Antibody variants against a Clostridium DUF1659 domain-containing protein

Target, the DUF1659 domain-containing protein: MAVNNVKTSKAINLICKVGVDNDGKDILKSQRFSKIKVSATDEELYELATEVDNLLAGEMKQVVKEEKGYLLG

Starting antibody Fv, with heavy (HC) and light (LC) chains each numbered sequentially: VH: QITLKESGPTLVKPTQTLTLTCTFSGFGSAIGVIFISWIRQPPGKALEWLALILNEDVKYNNPSLKSRLTVTKDTSKNQVVLTMTNMDPVDTATYYCARLNARLGFDYWGQGTLVTVSS VL: DIQMTQSPSSLSTSVGDRVTITCRASQGISNKLAWYQQKPGKAPKLLIYEASSLQSGVASRFSGSGSGTDFTFTISSLQPEDVATYFCQQMYGAYATFGQGTKLEIK

Predicted starting complex, target first:
Amino acid sequence: MAVNNVKTSKAINLICKVGVDNDGKDILKSQRFSKIKVSATDEELYELATEVDNLLAGEMKQVVKEEKGYLLG
Amino acid sequence: QITLKESGPTLVKPTQTLTLTCTFSGFGSAIGVIFISWIRQPPGKALEWLALILNEDVKYNNPSLKSRLTVTKDTSKNQVVLTMTNMDPVDTATYYCARLNARLGFDYWGQGTLVTVSS
Amino acid sequence: DIQMTQSPSSLSTSVGDRVTITCRASQGISNKLAWYQQKPGKAPKLLIYEASSLQSGVASRFSGSGSGTDFTFTISSLQPEDVATYFCQQMYGAYATFGQGTKLEIK
């Protein structure tokens, strides 16, 4: 019996360095983008993250991909 | 063919709430994300940026207008909606929606809609 | 908040003349500056991005230069169809701001 993954949502969480605190530790900011087309490729998601990073004038550290779906049998 | 078009009332009374809709099409993005900004221009005056919406979660409003502005996005209808409360005659302006390209700037603009605020 | 100060506020000159418009940012914005042309009754049109790069379909007589806080927009030889208002706009961060505009007329 085949199990189908029916994807219902895609999102990214962009984590950028925006400064350094008084102890020399990185100050990080995160920004989540939800409701991206489920058909978006990893390359397209990373491109979006790069565009947003440019707008935020930050230093991009991490791009986290989030996917949600139903498993149907 | 990339297009943006503003729609909504052209005449509002002082204290009323303005609601404008930007309908966009022809942006063949596989990710379905388009950055839309609202920009207004009083007759004979400079452009004033109002708001930017990247998606439902990420929005920026002109701080000089405080909480008067709400911007929302309906991805299923390819629409962005601007709501501006407590309208005053000084808010009389042509209202534009424009696409922001993070590298280029505002490379596509709607034709604009003149909104007059008067009794 | 990044303020953009544009000068002059208006300019009247002759066809064929070189036109220079300046824009100053209240803080460094690297090369994150765009220039727009707006004709009466029309939406603005993007001419220059990243301070000096010409947008597709824009005539080569338009150019831009500068970095940091001081930027210059130039029309090498003014044409009748260049009568318009010109605006700079900073792209440094999510909060866009425009210069107050320069109205260009022909004598």

All structures and binding outcomes here are computed predictions, with no measurements behind them.

1. What comes of changing HC asparagine 55 to tryptophan in the starting design, the first parent? This CDR-H2 asparagine rests on target Phe33 and hydrogen-bonds to the Ser34 backbone. Result: Predicted affinity is about the same, and the parent stays. Tryptophan keeps both contacts and reaches target Ile36, but HC Ile31 loses its backbone bond to target Lys37 and HC Leu54 leaves Phe33, perhaps cancelling the gain.

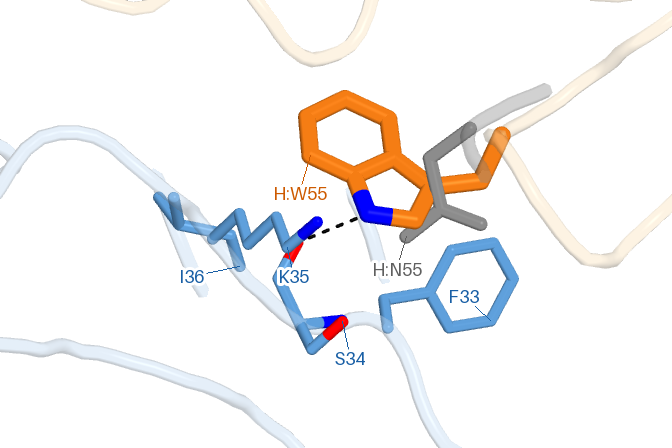
HC asparagine 55 (gray) to tryptophan (orange), with target Phe33, Ser34 and Ile36 in blue. Dashes in these pictures mark polar contacts in a single prediction; the description keeps to bonds found in a majority of the models.

2. Does changing LC glycine 93 to serine matter? This CDR-L3 glycine only grazes target Leu55. Result: The predicted effect is neutral, so the change is not kept. Serine also just brushes Leu55, and new packing by HC Phe35 and LC Ala94 brings no evident benefit.

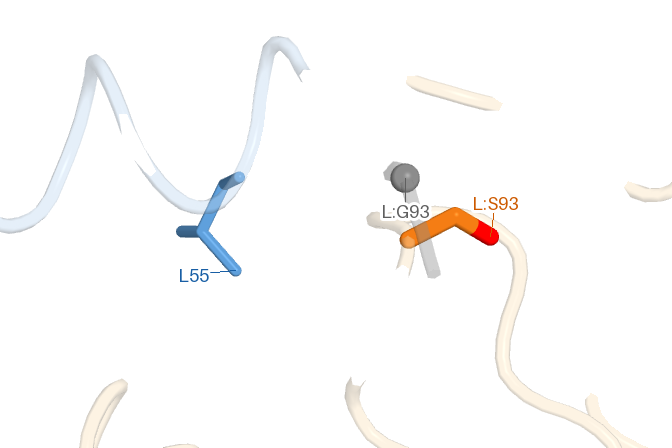
LC glycine 93 to serine, beside target Leu55.

3. What if that LC glycine 93 to serine change joins HC phenylalanine 35 to glutamate, leucine 54 to tryptophan and alanine 102 to lysine? The HC residues, one from each CDR, together cover target Phe33, Leu48, Glu51, Val52 and Leu55. Result: The modelled interface deteriorates. The candidate has no reliable placement, possibly because charge and bulk suit this mostly hydrophobic patch poorly.

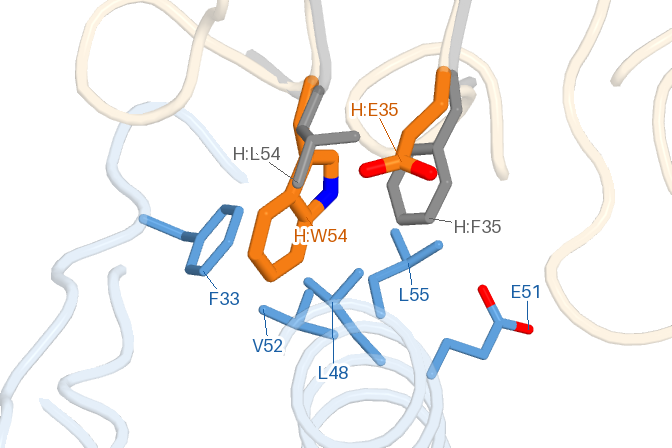
HC leucine 54 to tryptophan and phenylalanine 35 to glutamate, overlaid on the parent's pose near target Phe33 and Leu55.

4. How does a candidate fare with HC asparagine 55 to phenylalanine, HC valine 58 to tyrosine and LC glycine 93 to tyrosine? Both CDR-H2 residues touch the target strand at Phe33, while the glycine skims Leu55. Result: Predicted affinity is lower. No dependable binding geometry emerges, and three added rings may crowd the site.

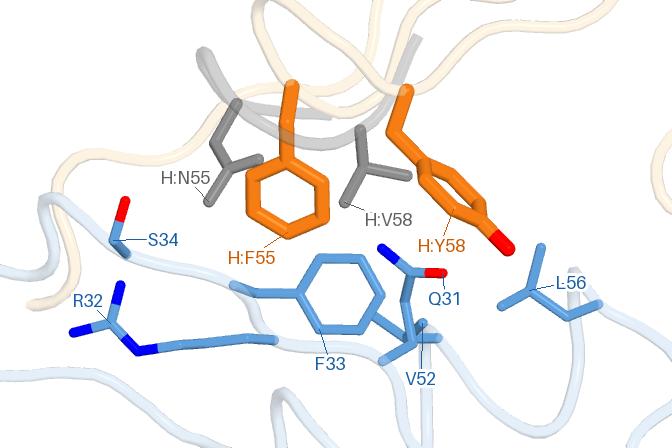
HC valine 58 to tyrosine and asparagine 55 to phenylalanine, with target Gln31, Phe33 and Ser34.

5. What about HC serine 29 to threonine, phenylalanine 35 to asparagine and tyrosine 60 to phenylalanine? The serine's backbone bonds to target Lys37, the phenylalanine lies against Leu48, Glu51 and Leu55, and the tyrosine grazes Gln31 and Leu56. Result: The set is expected to hurt. Its contacts are uncertain, but a small polar residue probably covers the target leucines poorly.

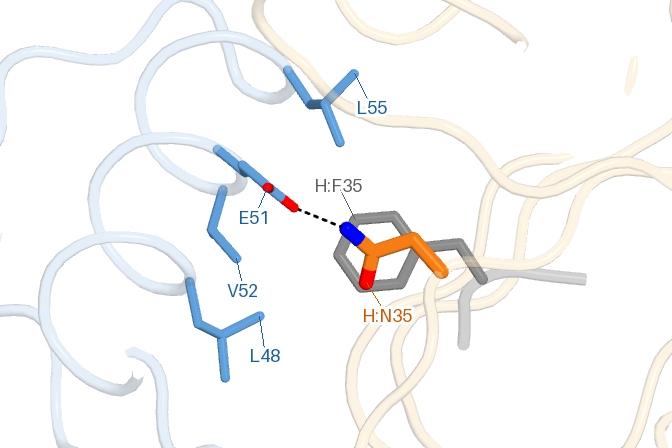
HC phenylalanine 35 to asparagine, facing target Leu48, Glu51 and Leu55.

6. What follows from HC serine 29 to glutamine, isoleucine 31 to phenylalanine, glycine 32 to tryptophan and valine 58 to serine? The first three, in CDR-H1, meet the target loop at Lys37, and the valine touches target Gln31 and Phe33. Result: These changes are predicted to weaken binding. The antibody cannot be placed confidently, perhaps because the bulkier CDR-H1 fits less well.

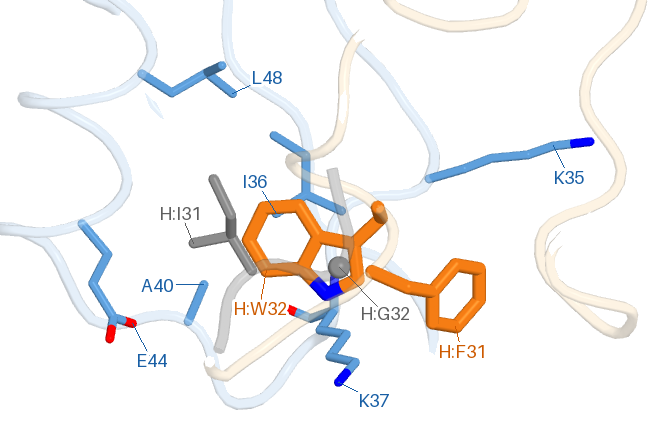
HC isoleucine 31 to phenylalanine and glycine 32 to tryptophan, overlaid on the parent's pose near target Ile36 and Lys37.

7. What does HC isoleucine 31 to tryptophan do alone? The isoleucine nestles among target Ile36, Ala40, Glu44 and Leu48 and shares a backbone hydrogen bond with Lys37. Result: Predicted affinity is higher, and this candidate becomes the parent. Tryptophan keeps that bond and lies along the target helix at Glu47, Leu48 and Glu51. HC Ala30 gains target Glu44, while HC Val33 loses Leu48. Broader coverage of the helix may explain the gain.

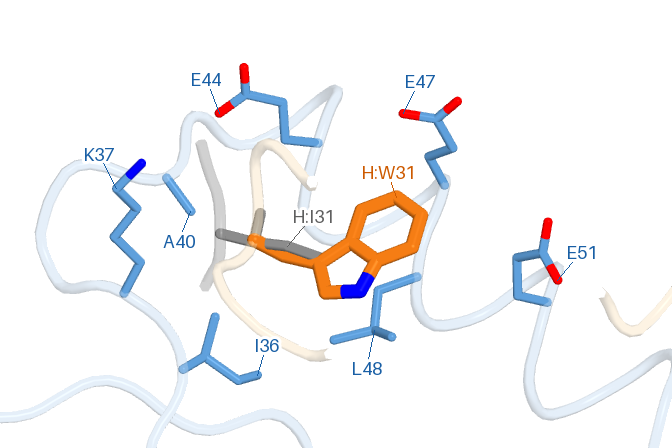
HC isoleucine 31 to tryptophan, with target Lys37, Glu47, Leu48 and Glu51.

8. What happens with HC tryptophan 31 to histidine, asparagine 55 to phenylalanine and tyrosine 60 to leucine, plus LC glycine 93 to valine? The HC residues touch the target helix, Phe33 and Leu56 respectively, and the glycine now bonds to the target Leu55 backbone. Result: The predicted effect is strongly negative. Lost helix coverage or hydrogen bonds could contribute, but no trustworthy structure settles the cause.

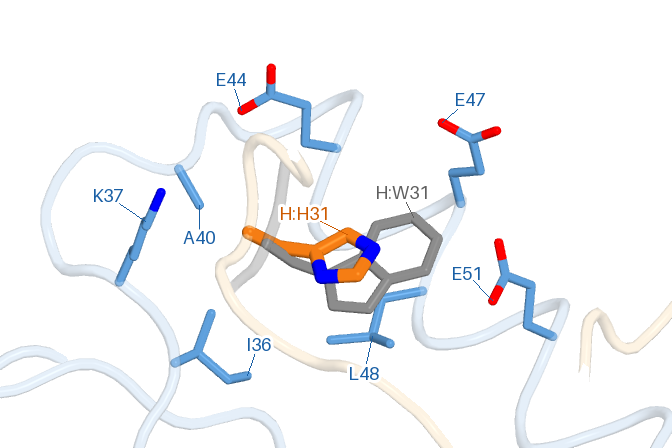
HC tryptophan 31 to histidine, near target Glu47, Leu48 and Glu51.

9. How about HC tryptophan 31 to tyrosine with LC lysine 32 to serine and LC glycine 93 to tryptophan? The parent's tryptophan covers the target helix, its CDR-L1 lysine brushes target Asn54, and its glycine bonds to Leu55. Result: This combination is expected to hurt. Its placement is unresolved, though a large ring replacing glycine might disturb that backbone bond.

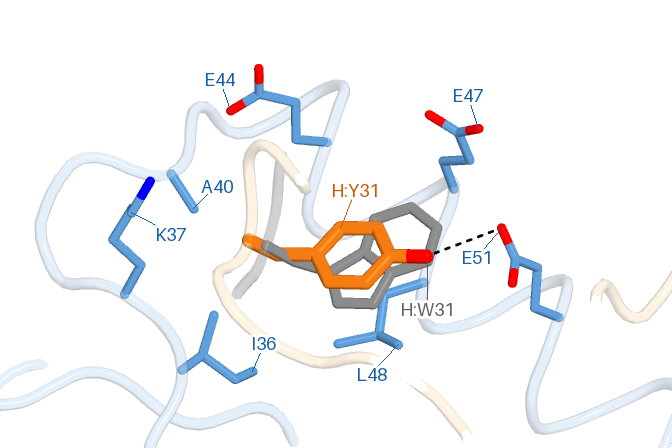
HC tryptophan 31 to tyrosine, near target Lys37, Leu48 and Glu51.

10. What is the effect of HC valine 58 to tyrosine by itself? The valine sits against target Gln31 and Phe33. Result: Predicted affinity is lower. Yet tyrosine hydrogen-bonds to the target backbone at Gln31 and Arg32 and extends its packing to Arg32 and Leu56, so the contacts do not explain the outcome.

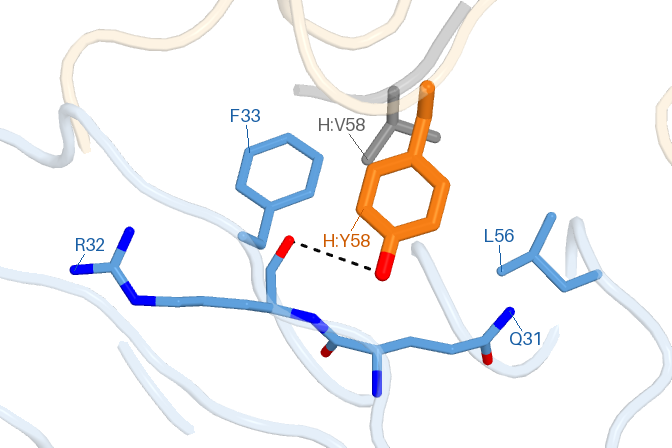
HC valine 58 to tyrosine, with target Gln31, Arg32, Phe33 and Leu56.

11. What if HC serine 29 to glycine, aspartate 57 to tryptophan and tyrosine 60 to alanine accompany LC tyrosine 92 to isoleucine? The HC residues respectively graze target Lys37, hydrogen-bond to Ser34 and rest on Leu56, while the LC tyrosine has no lasting contact. Result: The modelled interface deteriorates sharply. No convincing arrangement remains, plausibly in part because tryptophan cannot reproduce the aspartate's bonds.

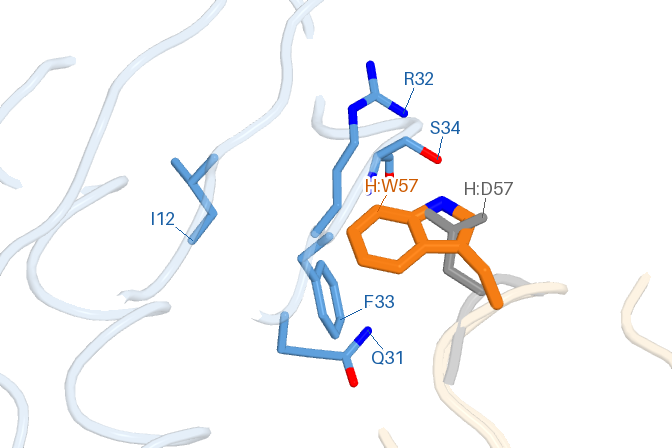
HC aspartate 57 to tryptophan, overlaid on the parent's pose beside target Arg32 and Ser34.

12. How does HC phenylalanine 35 to methionine compare? In this parent, the CDR-H1 ring leans on target Leu48. Result: This single change is predicted to weaken binding greatly. The complex is no longer well defined, suggesting that a flexible hydrophobic chain cannot replace the flat, rigid ring.

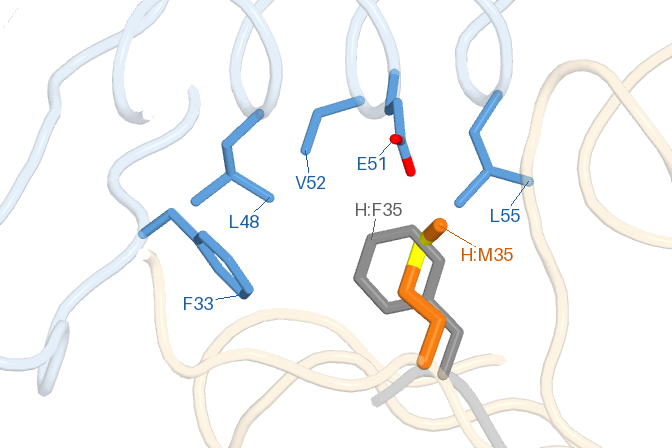
HC phenylalanine 35 to methionine, among target Phe33, Leu48 and Leu55.

13. What do HC serine 29 to asparagine, aspartate 57 to glutamate and tyrosine 60 to leucine do together? The old residues respectively skim target Lys37, bond to Ser34 and contact Leu56. Result: The modelled interface improves, and all three changes enter the parent. Glutamate retains the Ser34 bonds and adds a salt bridge to target Arg32, a backbone bond to Gln31 and packing against Phe33 and Ser34. The other two positions keep their contacts, and HC Val58 gains target Leu56. Glutamate's longer reach is a plausible contributor, although no candidate isolates it.

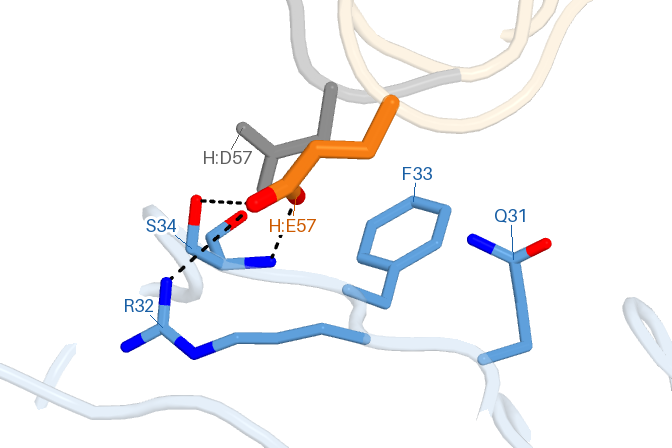
HC aspartate 57 to glutamate, with target Gln31, Arg32, Phe33 and Ser34.

14. Where do HC phenylalanine 35 to isoleucine, leucine 54 to glutamine and leucine 100 to isoleucine lead, together with LC alanine 94 to serine? All four surround target Leu55, the alanine only loosely. Result: Predicted affinity is far lower. The new contacts cannot be assigned, but reshaping this hydrophobic cluster and adding polarity probably spoils its fit.

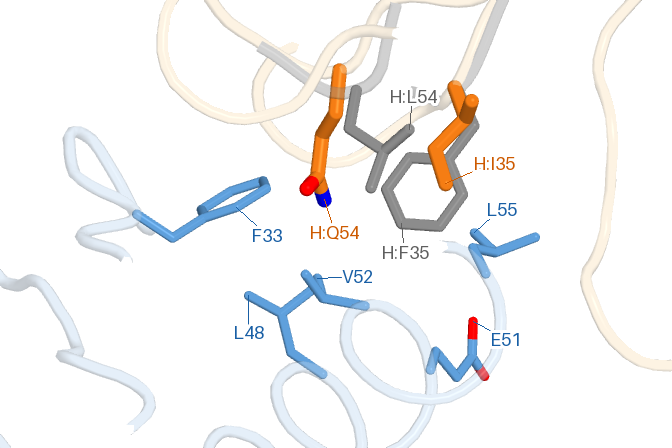
HC leucine 54 to glutamine and phenylalanine 35 to isoleucine, overlaid on the parent's pose near target Val52 and Leu55.

15. What about HC tryptophan 31 to threonine, leucine 52 to serine and leucine 60 to tyrosine, with LC methionine 91 to glutamine? The tryptophan bonds to target Lys37 and Glu44 and lines the helix. HC Leu52 grazes target Leu55, HC Leu60 touches target Leu56, and the methionine makes no steady contact. Result: The predicted effect is positive, making this candidate the parent. Threonine keeps the Lys37 bond and fits against target Ile36, Glu44 and Leu48. The serine has no stable contact, the tyrosine holds Leu56, and the glutamine brushes Leu55. HC Val33 gains target Ile36 and Leu48, and HC Phe35 gains target Phe33. CDR-H1 may therefore sit more snugly, though no single change can be credited.

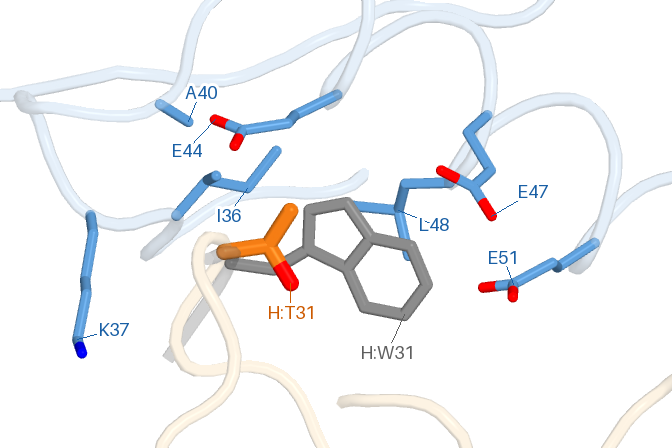
HC tryptophan 31 to threonine, with target Ile36, Lys37, Glu44 and Leu48.

16. How does the parent respond to HC phenylalanine 35 to glycine, leucine 54 to phenylalanine and tyrosine 60 to phenylalanine? The first two share target Phe33, Val52 and Leu55, and the tyrosine meets Leu56. Result: The changes are expected to hurt badly. Without a dependable structure, one possible cause is a cavity where the HC Phe35 ring sat.

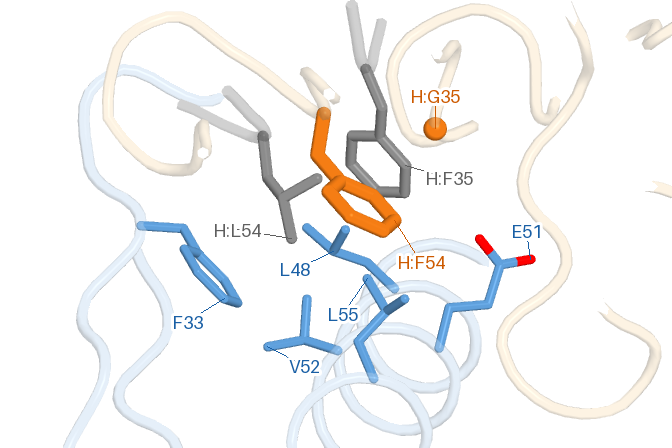
HC leucine 54 to phenylalanine and phenylalanine 35 to glycine, near target Phe33, Val52 and Leu55.

17. What does HC leucine 54 to tyrosine do alone? This CDR-H2 leucine tucks between target Phe33, Val52 and Leu55. Result: Predicted affinity is much lower, and the parent stays. The candidate finds no clear position, probably because a larger, hydroxyl-bearing ring fits this nonpolar space poorly.

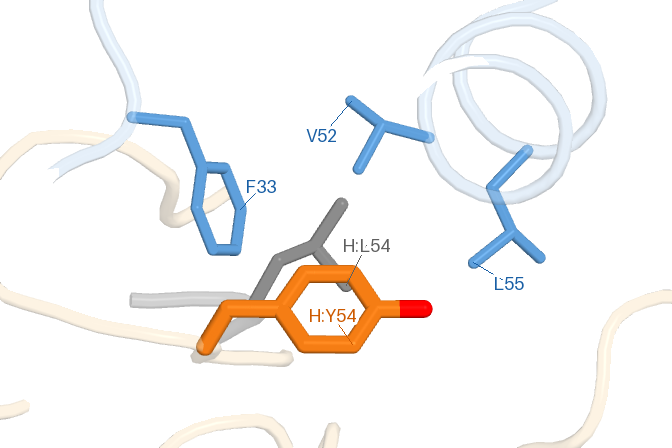
HC leucine 54 to tyrosine, overlaid on the parent's pose with target Phe33, Val52 and Leu55.

The best design overall is candidate 15: VH: QITLKESGPTLVKPTQTLTLTCTFSGFGNATGVIFISWIRQPPGKALEWLASILNEEVKYNNPSLKSRLTVTKDTSKNQVVLTMTNMDPVDTATYYCARLNARLGFDYWGQGTLVTVSS VL: DIQMTQSPSSLSTSVGDRVTITCRASQGISNKLAWYQQKPGKAPKLLIYEASSLQSGVASRFSGSGSGTDFTFTISSLQPEDVATYFCQQQYGAYATFGQGTKLEIK

It differs from the start at HC Asn29, Thr31, Ser52 and Glu57 and at LC Gln91. Its predicted affinity is far higher, and its interface is modelled with moderate confidence.

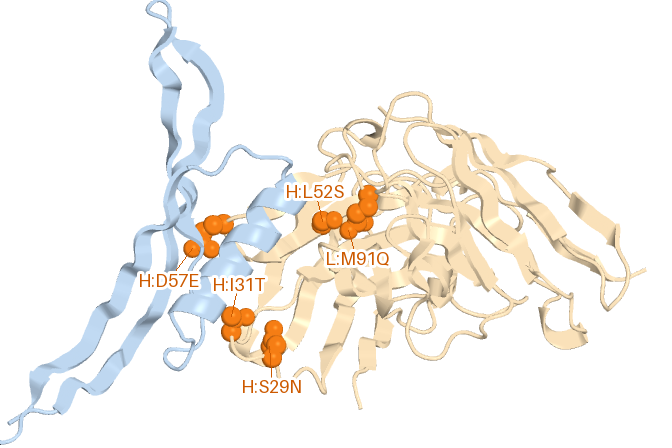
The final complex, with the target pale blue, the antibody pale orange and side chains that differ from the start as orange spheres.

The predictions favor a closely fitted hydrophobic cover for target Phe33, Leu48, Val52 and Leu55. It centers on the aromatic HC Phe35 and the aliphatic HC Leu54, supported by HC Val33, Leu100 and Ala102. At HC position 31, both tryptophan and threonine appear in improved candidates, each touching target Leu48 and preserving the backbone bond to Lys37. Along the target strand, the favored designs pair a compact HC Val58 with an acidic HC Glu57 that reaches target Arg32 and Ser34.

The clearest changes to avoid are methionine at HC 35 and tyrosine at HC 54 or 58, each predicted to weaken binding on its own. More broadly, the predictions favor leaving HC Phe35 and Leu54 in place, since every candidate that replaces either one falls behind its parent.